User: The target is a MoaD/ThiS family protein from Actinomycetes: MADPHSISVRYFAAAADVSGCRSEVVAISPDNTLAELVAVLVGRYGPEMERVLSVSAFLVGDELTRDVSRASGSAVDILPPFAGG
The starting binder is an antibody Fv: VH: EVQLQESGPSLVKPSQTLSLTCSVTGDSIKNKLQSWIRKFPGNKLEYMGYIINEVYTYYHPSLKSRISITRDTSKNQHYLQLSSVTTEDTATYYCANGKGKYWGEGTLVTVSA VL: DIVLTQSPATLSVTPGDSVSLSCRASQSVLRNLHWYQQKSHESPRLLIKYASTLMSGIPSRFSGSGSGTDFTLSINSVETEDFGMYFCQQGDDYPPTFGGGTKLEIK

A model of the two together, with the target as the first chain:
Amino acid sequence: MADPHSISVRYFAAAADVSGCRSEVVAISPDNTLAELVAVLVGRYGPEMERVLSVSAFLVGDELTRDVSRASGSAVDILPPFAGG
Amino acid sequence: EVQLQESGPSLVKPSQTLSLTCSVTGDSIKNKLQSWIRKFPGNKLEYMGYIINEVYTYYHPSLKSRISITRDTSKNQHYLQLSSVTTEDTATYYCANGKGKYWGEGTLVTVSA
Amino acid sequence: DIVLTQSPATLSVTPGDSVSLSCRASQSVLRNLHWYQQKSHESPRLLIKYASTLMSGIPSRFSGSGSGTDFTLSINSVETEDFGMYFCQQGDDYPPTFGGGTKLEIK
């Protein structure tokens, strides 16, 4: 089990451009929702991040979802529509 | 429980296309990341690429001109094609999902004239 | 590409010994470092994800530590079933890469 107070985030395409990094550790619980993760990231990086996240899918573990009401889990990949692997 | 099984020819001639199938049981591949990895003689592992769906795929840069990973969700299968093979493509090929939690048994593919 | 250097290449031990295997990354991978075991004629088995998270069904004698560039897999009291190859793998940057492996063998 990962650190219960942090999650690993990877950023792709426009999300990486806005954050200025390809990955980081975010200090929230894996039990927090993706919506709560989005709120933290928007607070950290501002409205440009909000625009990118609004059109992104999230890879939680190995499962792709756009449902931000679900738990974040311990690792989340941010995949905007232009994610070129 | 999730099980993966690779299938396809064990011998391929240089310049031909290597084609492998991964059959998955016990879970749906829809919207879940499916990977191909190979192990060369000498115990070197290479991550080849993945597919989540037709929008989100990834290919290793050294392979991107020759590789295609596709899927058929109605058959719960995903596929690897590697064109223009050489003897350097001789390896054991694995499919995996769950970000490496579940692996197939692996299939040795030899590229030889 | 991020290069992962595993050391030692071979580690010869007697069952009951405790060991540590090293994986060093050429640049920071944060905690996106995973450990696999592979025995002869078997598929890789994921032991530890994200540096320190033990996978379900893996014995508690296995543990992982580290972040950034230096990572360690520890096995407390090696058992005969533990001999085989151990690989680290980073998932921080594309392409994902593996280390060259450490062979754990009986002395």
Where do they meet?

Expert: The heavy chain (HC) lies along the target's A57 to L64 stretch and reaches D77 and L79. The light chain (LC) covers S8, R10, F12 and R22 to E24. Binder residues carry HC or LC, the others are the target's, and numbering is sequential along each chain. All structures and outcomes here are computed, with nothing measured in an assay.

User: Would the HC K99->Q mutant bind less well than the starting design, our running best?

Expert: Yes, it is predicted to bind less well. In CDR-H3, lysine forms a salt bridge with D77 and hydrogen-bonds to the G61 backbone. Glutamine still rests against G61 and D62 but loses both links, and HC G98 loses its bond to D62. The positive charge seems useful despite nearby R10.

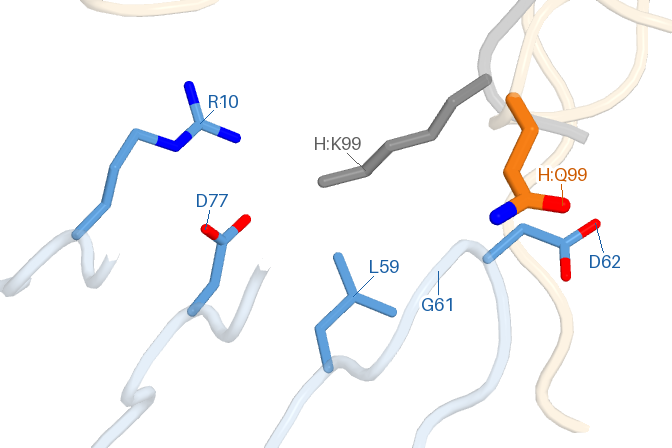
HC K99->Q near R10, G61, D62 and D77, with the old side chain gray, the new one orange and target residues blue. These views use one predicted model apiece and draw its polar contacts as dashes; the description keeps to bonds found in a majority of the models.

User: Up, down, or flat: binding after HC N31->I?

Expert: Far down, in the prediction. This CDR-H1 asparagine hydrogen-bonds to L64, backbone to backbone, and the mutant has no reliable docked structure. Isoleucine could in principle make that bond too, so the contacts leave the drop unexplained.

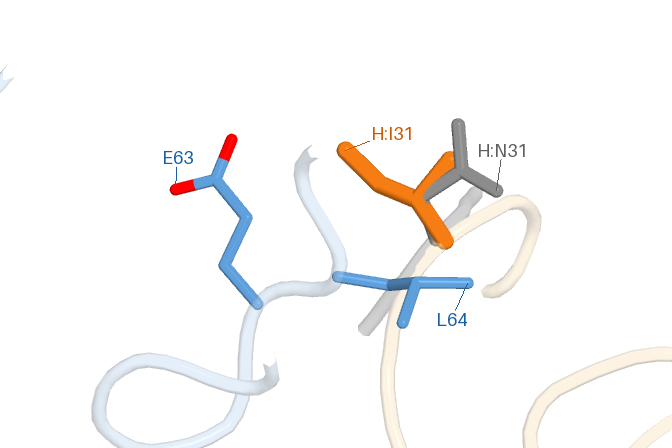
HC N31->I beside E63 and L64.

User: Does HC L33->R improve binding?

Expert: No, predicted binding is much worse. This CDR-H1 leucine makes a backbone hydrogen bond with D62, while the mutant cannot be placed with confidence. Even with acidic residues nearby, a long, charged arginine may be hard to accommodate.

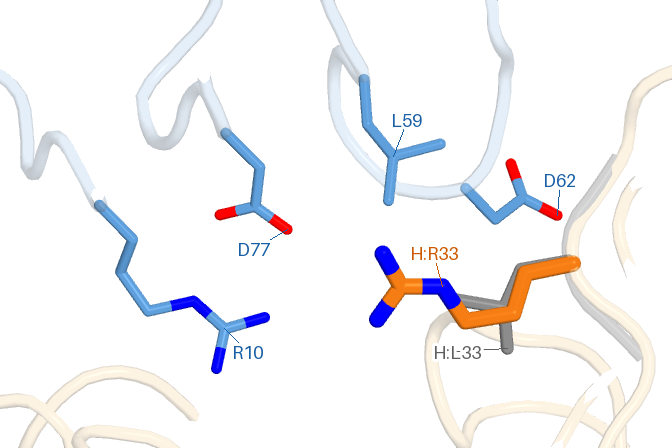
HC L33->R laid onto the earlier design's pose, with R10, L59, D62 and D77.

User: Could HC K99->L weaken the interaction?

Expert: Yes, the model expects it to. The mutant's position is uncertain, but leucine's side chain can supply neither the D77 salt bridge nor the G61 hydrogen bond. As with glutamine, losing lysine's charged tip is the likely cost.

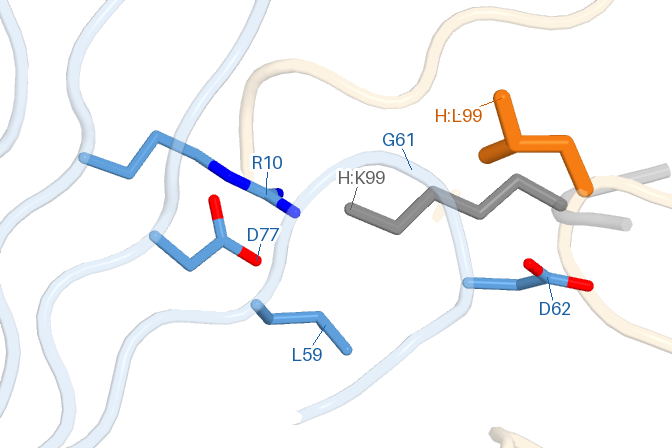
HC K99->L among R10, L59, G61, D62 and D77.

User: Should I expect LC T53->I to boost binding?

Expert: No, expect no real change. In CDR-L2, threonine grazes A2 and isoleucine sits more snugly against it, while LC R31 gains a hydrogen bond to S6. These contacts appear to add little, and the edit is not kept.

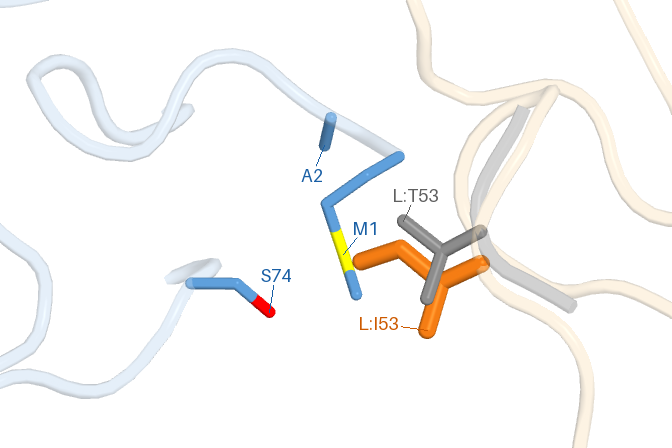
LC T53->I near M1, A2 and S74.

User: Would LC D93->Y bind less well than the running best?

Expert: Yes, the prediction is weaker. This CDR-L3 aspartate lies against R22 and forms a salt bridge with it, whereas tyrosine only brushes V25. LC D92 also loses its bridge to R22, and HC K99 its bond to G61. A new contact between LC Y94 and R10 apparently cannot compensate.

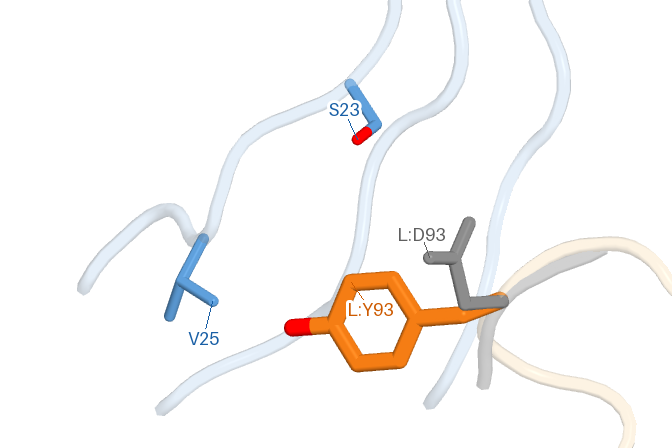
LC D93->Y with S23 and V25, the old binder laid onto the new pose.

User: Is binding up, down, or flat after HC V55->E?

Expert: Up, by the prediction, and this mutant becomes the running best. In CDR-H2, valine hardly reaches A83, while glutamate settles against F82. The longer side chain may help by extending the interface, and no salt bridge appears.

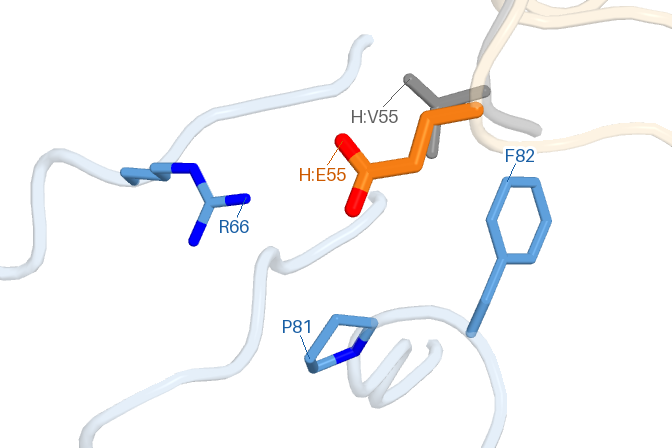
HC V55->E near R66, P81 and F82.

User: Does HC N31->K improve binding?

Expert: No, it makes computed binding far worse. No dependable complex emerges, so the fate of the backbone bond to L64 is unknown. With isoleucine and lysine both faring badly, asparagine may be supporting the loop's shape.

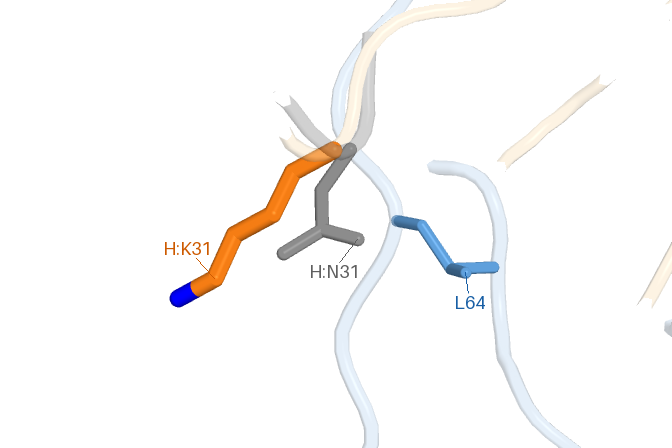
HC N31->K beside L64.

User: Could LC Y94->E weaken the interaction?

Expert: Unlikely; it is predicted to strengthen it greatly. This mutant, which retains HC E55, is the new running best. Both side chains at this CDR-L3 position lie against F12, and HC K32 now contacts D62. Glutamate may suit the positive charge of nearby R10, but no salt bridge is seen, so the contacts explain the gain only in part.

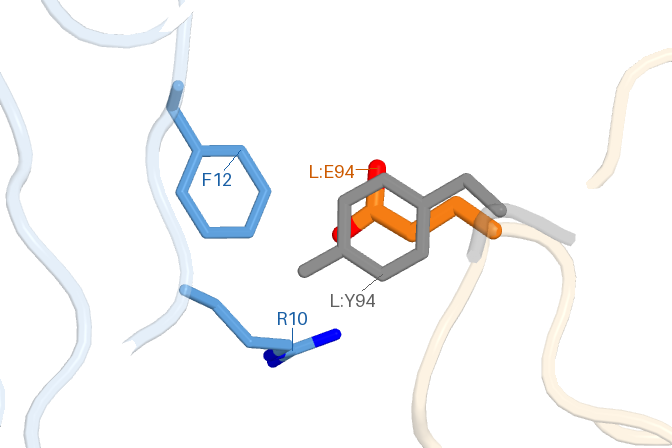
LC Y94->E with R10 and F12.

User: Should I expect a boost from HC E55->K?

Expert: No, expect about the same, so glutamate stays. In the running best it only skims R66, P81 and F82. Lysine brings a like charge close to R66 without evident cost, which suggests that the earlier gain over valine owes more to length or polarity than to negative charge.

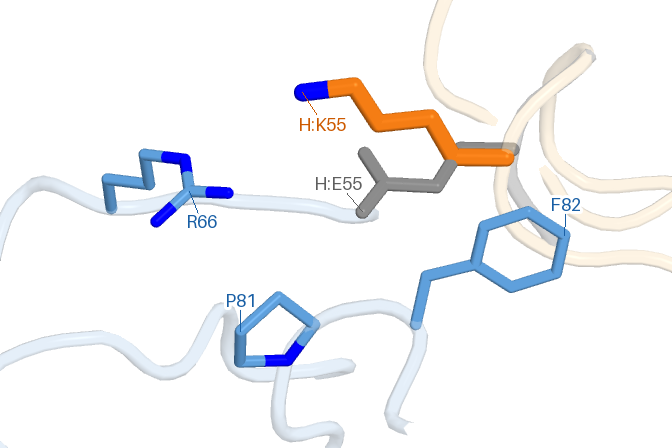
HC E55->K near R66, P81 and F82.

User: Would HC G98->Y bind less well than the running best?

Expert: Yes, less well in the model. This CDR-H3 glycine hydrogen-bonds to D62 through its backbone. Tyrosine keeps that bond and leans on D62, but HC K99 stops resting there. The ring may be crowding its neighbor.

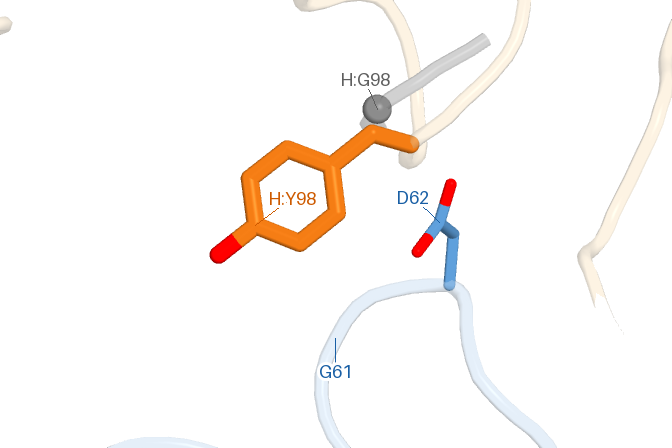
HC G98->Y beside G61 and D62.

User: Up, down, or flat for LC R31->T?

Expert: Predicted binding is flat, and arginine stays. In the running best, this CDR-L1 residue hydrogen-bonds to S6, while the shorter threonine makes no lasting contact. HC E55 gains a salt bridge with R66, so either that offsets the loss or the S6 bond matters little.

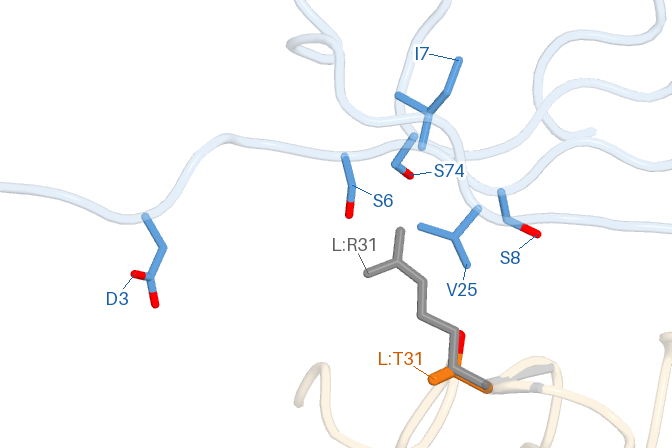
LC R31->T near D3, S6, S8 and V25.

User: Does HC Y56->G improve binding?

Expert: No, predicted binding falls sharply. This CDR-H2 tyrosine nestles against A57, L64, L79 and F82 and hydrogen-bonds to the L79 backbone. Glycine leaves that hydrophobic patch uncovered. HC I52 also loses L59, and HC K32 and HC G98 lose D62, so the ring probably anchors the surrounding interface.

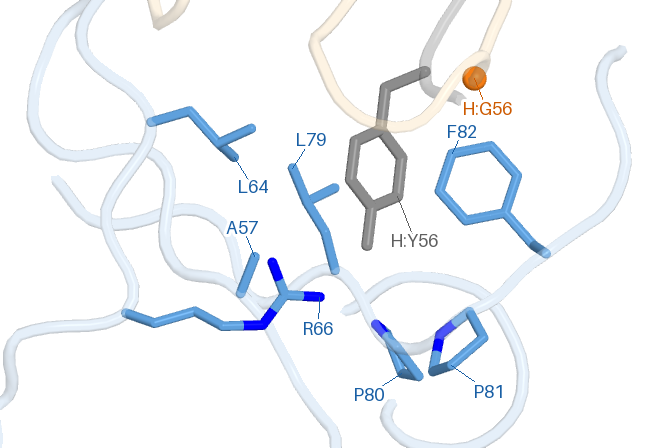
HC Y56->G with A57, L64, L79 and F82.

User: Could LC R31->K weaken the interaction?

Expert: Unlikely; it is modelled as similar, and is not kept. Lysine preserves the charge but loses the hydrogen bond to S6. Together with threonine, this suggests the bond is dispensable.

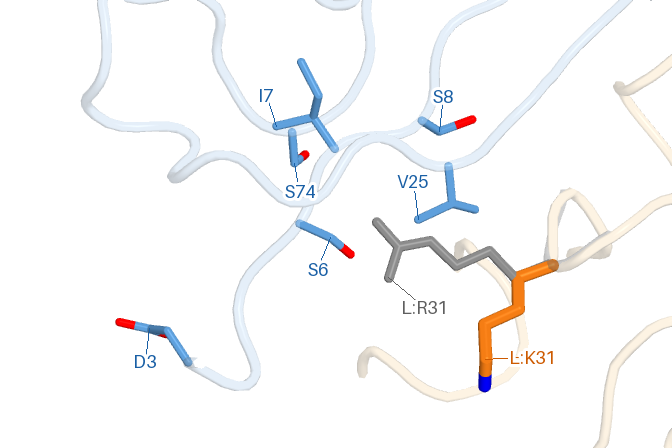
LC R31->K near D3, S6, S8 and V25.

User: Should I expect HC G98->L to boost binding?

Expert: No, expect a decline. Leucine loses the backbone bond to D62 and makes only glancing contact with L59, while HC K99 loses both its D62 contact and its D77 salt bridge. Tyrosine also disturbs that lysine, so glycine's small size likely lets the loop seat properly.

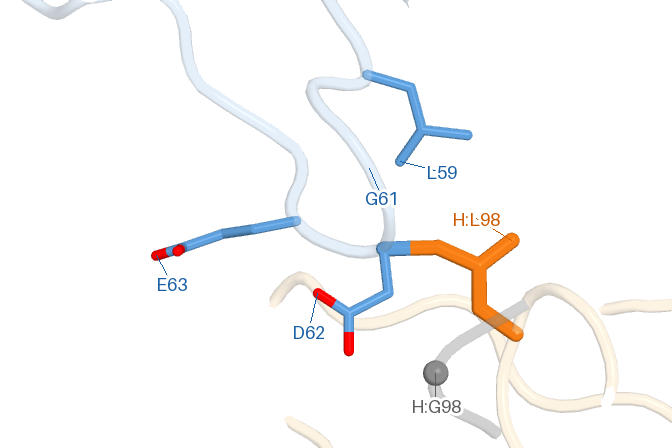
HC G98->L near L59, G61, D62 and E63.

User: Would LC L54->M bind less well than the running best?

Expert: No, it is predicted to bind about as well. Neither side chain at this CDR-L2 position touches the target consistently, which probably explains the lack of effect. Leucine stays.

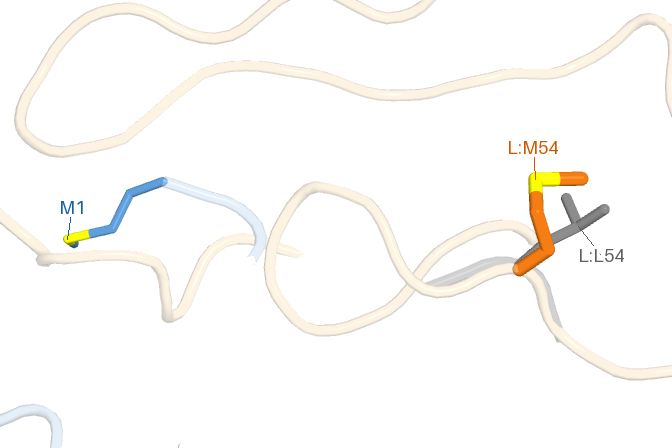
LC L54->M with the target's M1.

User: Up, down, or flat: binding after LC D92->Y?

Expert: Down, as computed. This CDR-L3 aspartate forms a salt bridge with R22 and a hydrogen bond with S23. Tyrosine merely rests on S23, seemingly a poor exchange for those polar links.

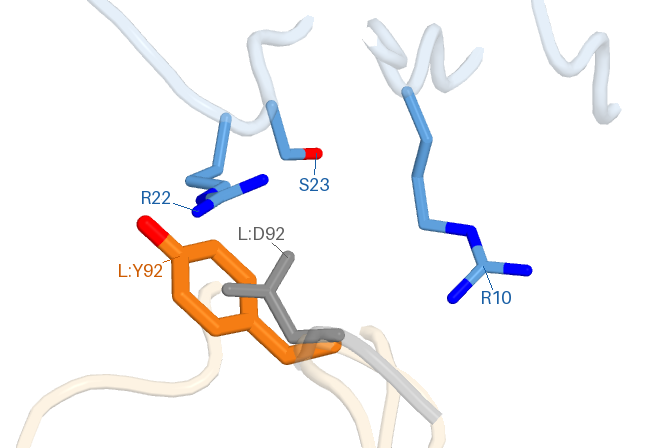
LC D92->Y with R10, R22 and S23.

User: Which design is best overall?

Expert: The one carrying HC V55->E and LC Y94->E, which is predicted to bind far better than the start, with a confidently modelled interface: VH: EVQLQESGPSLVKPSQTLSLTCSVTGDSIKNKLQSWIRKFPGNKLEYMGYIINEEYTYYHPSLKSRISITRDTSKNQHYLQLSSVTTEDTATYYCANGKGKYWGEGTLVTVSA VL: DIVLTQSPATLSVTPGDSVSLSCRASQSVLRNLHWYQQKSHESPRLLIKYASTLMSGIPSRFSGSGSGTDFTLSINSVETEDFGMYFCQQGDDEPPTFGGGTKLEIK

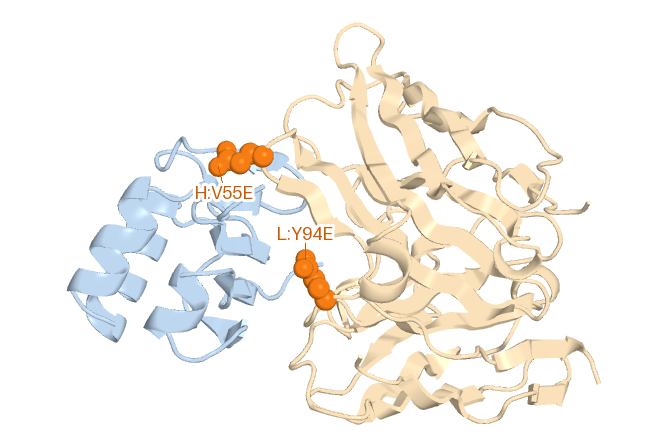
The final complex, with the target pale blue, the binder pale orange and the side chains that differ from the start as orange spheres.

User: What does this target want from a binder?

Expert: The predictions favor tyrosine at HC 56 to cover the hydrophobic patch of A57, L64, L79 and F82. Along G61 to L64, they favor keeping HC N31, HC L33 and HC G98, whose backbones hydrogen-bond to the target, with lysine at HC 99 reaching D77. On the light chain they favor an acidic CDR-L3, with aspartates at LC 92 and LC 93 for R22 and glutamate at LC 94 beside F12. HC 55 appears to suit a long polar side chain of either charge, while LC 31, LC 53 and LC 54 tolerate the edits tried.

They argue against stripping the ring from HC 56, neutralizing HC 99, adding bulk at HC 98, putting arginine at HC 33 or isoleucine or lysine at HC 31, and trading either CDR-L3 aspartate for tyrosine.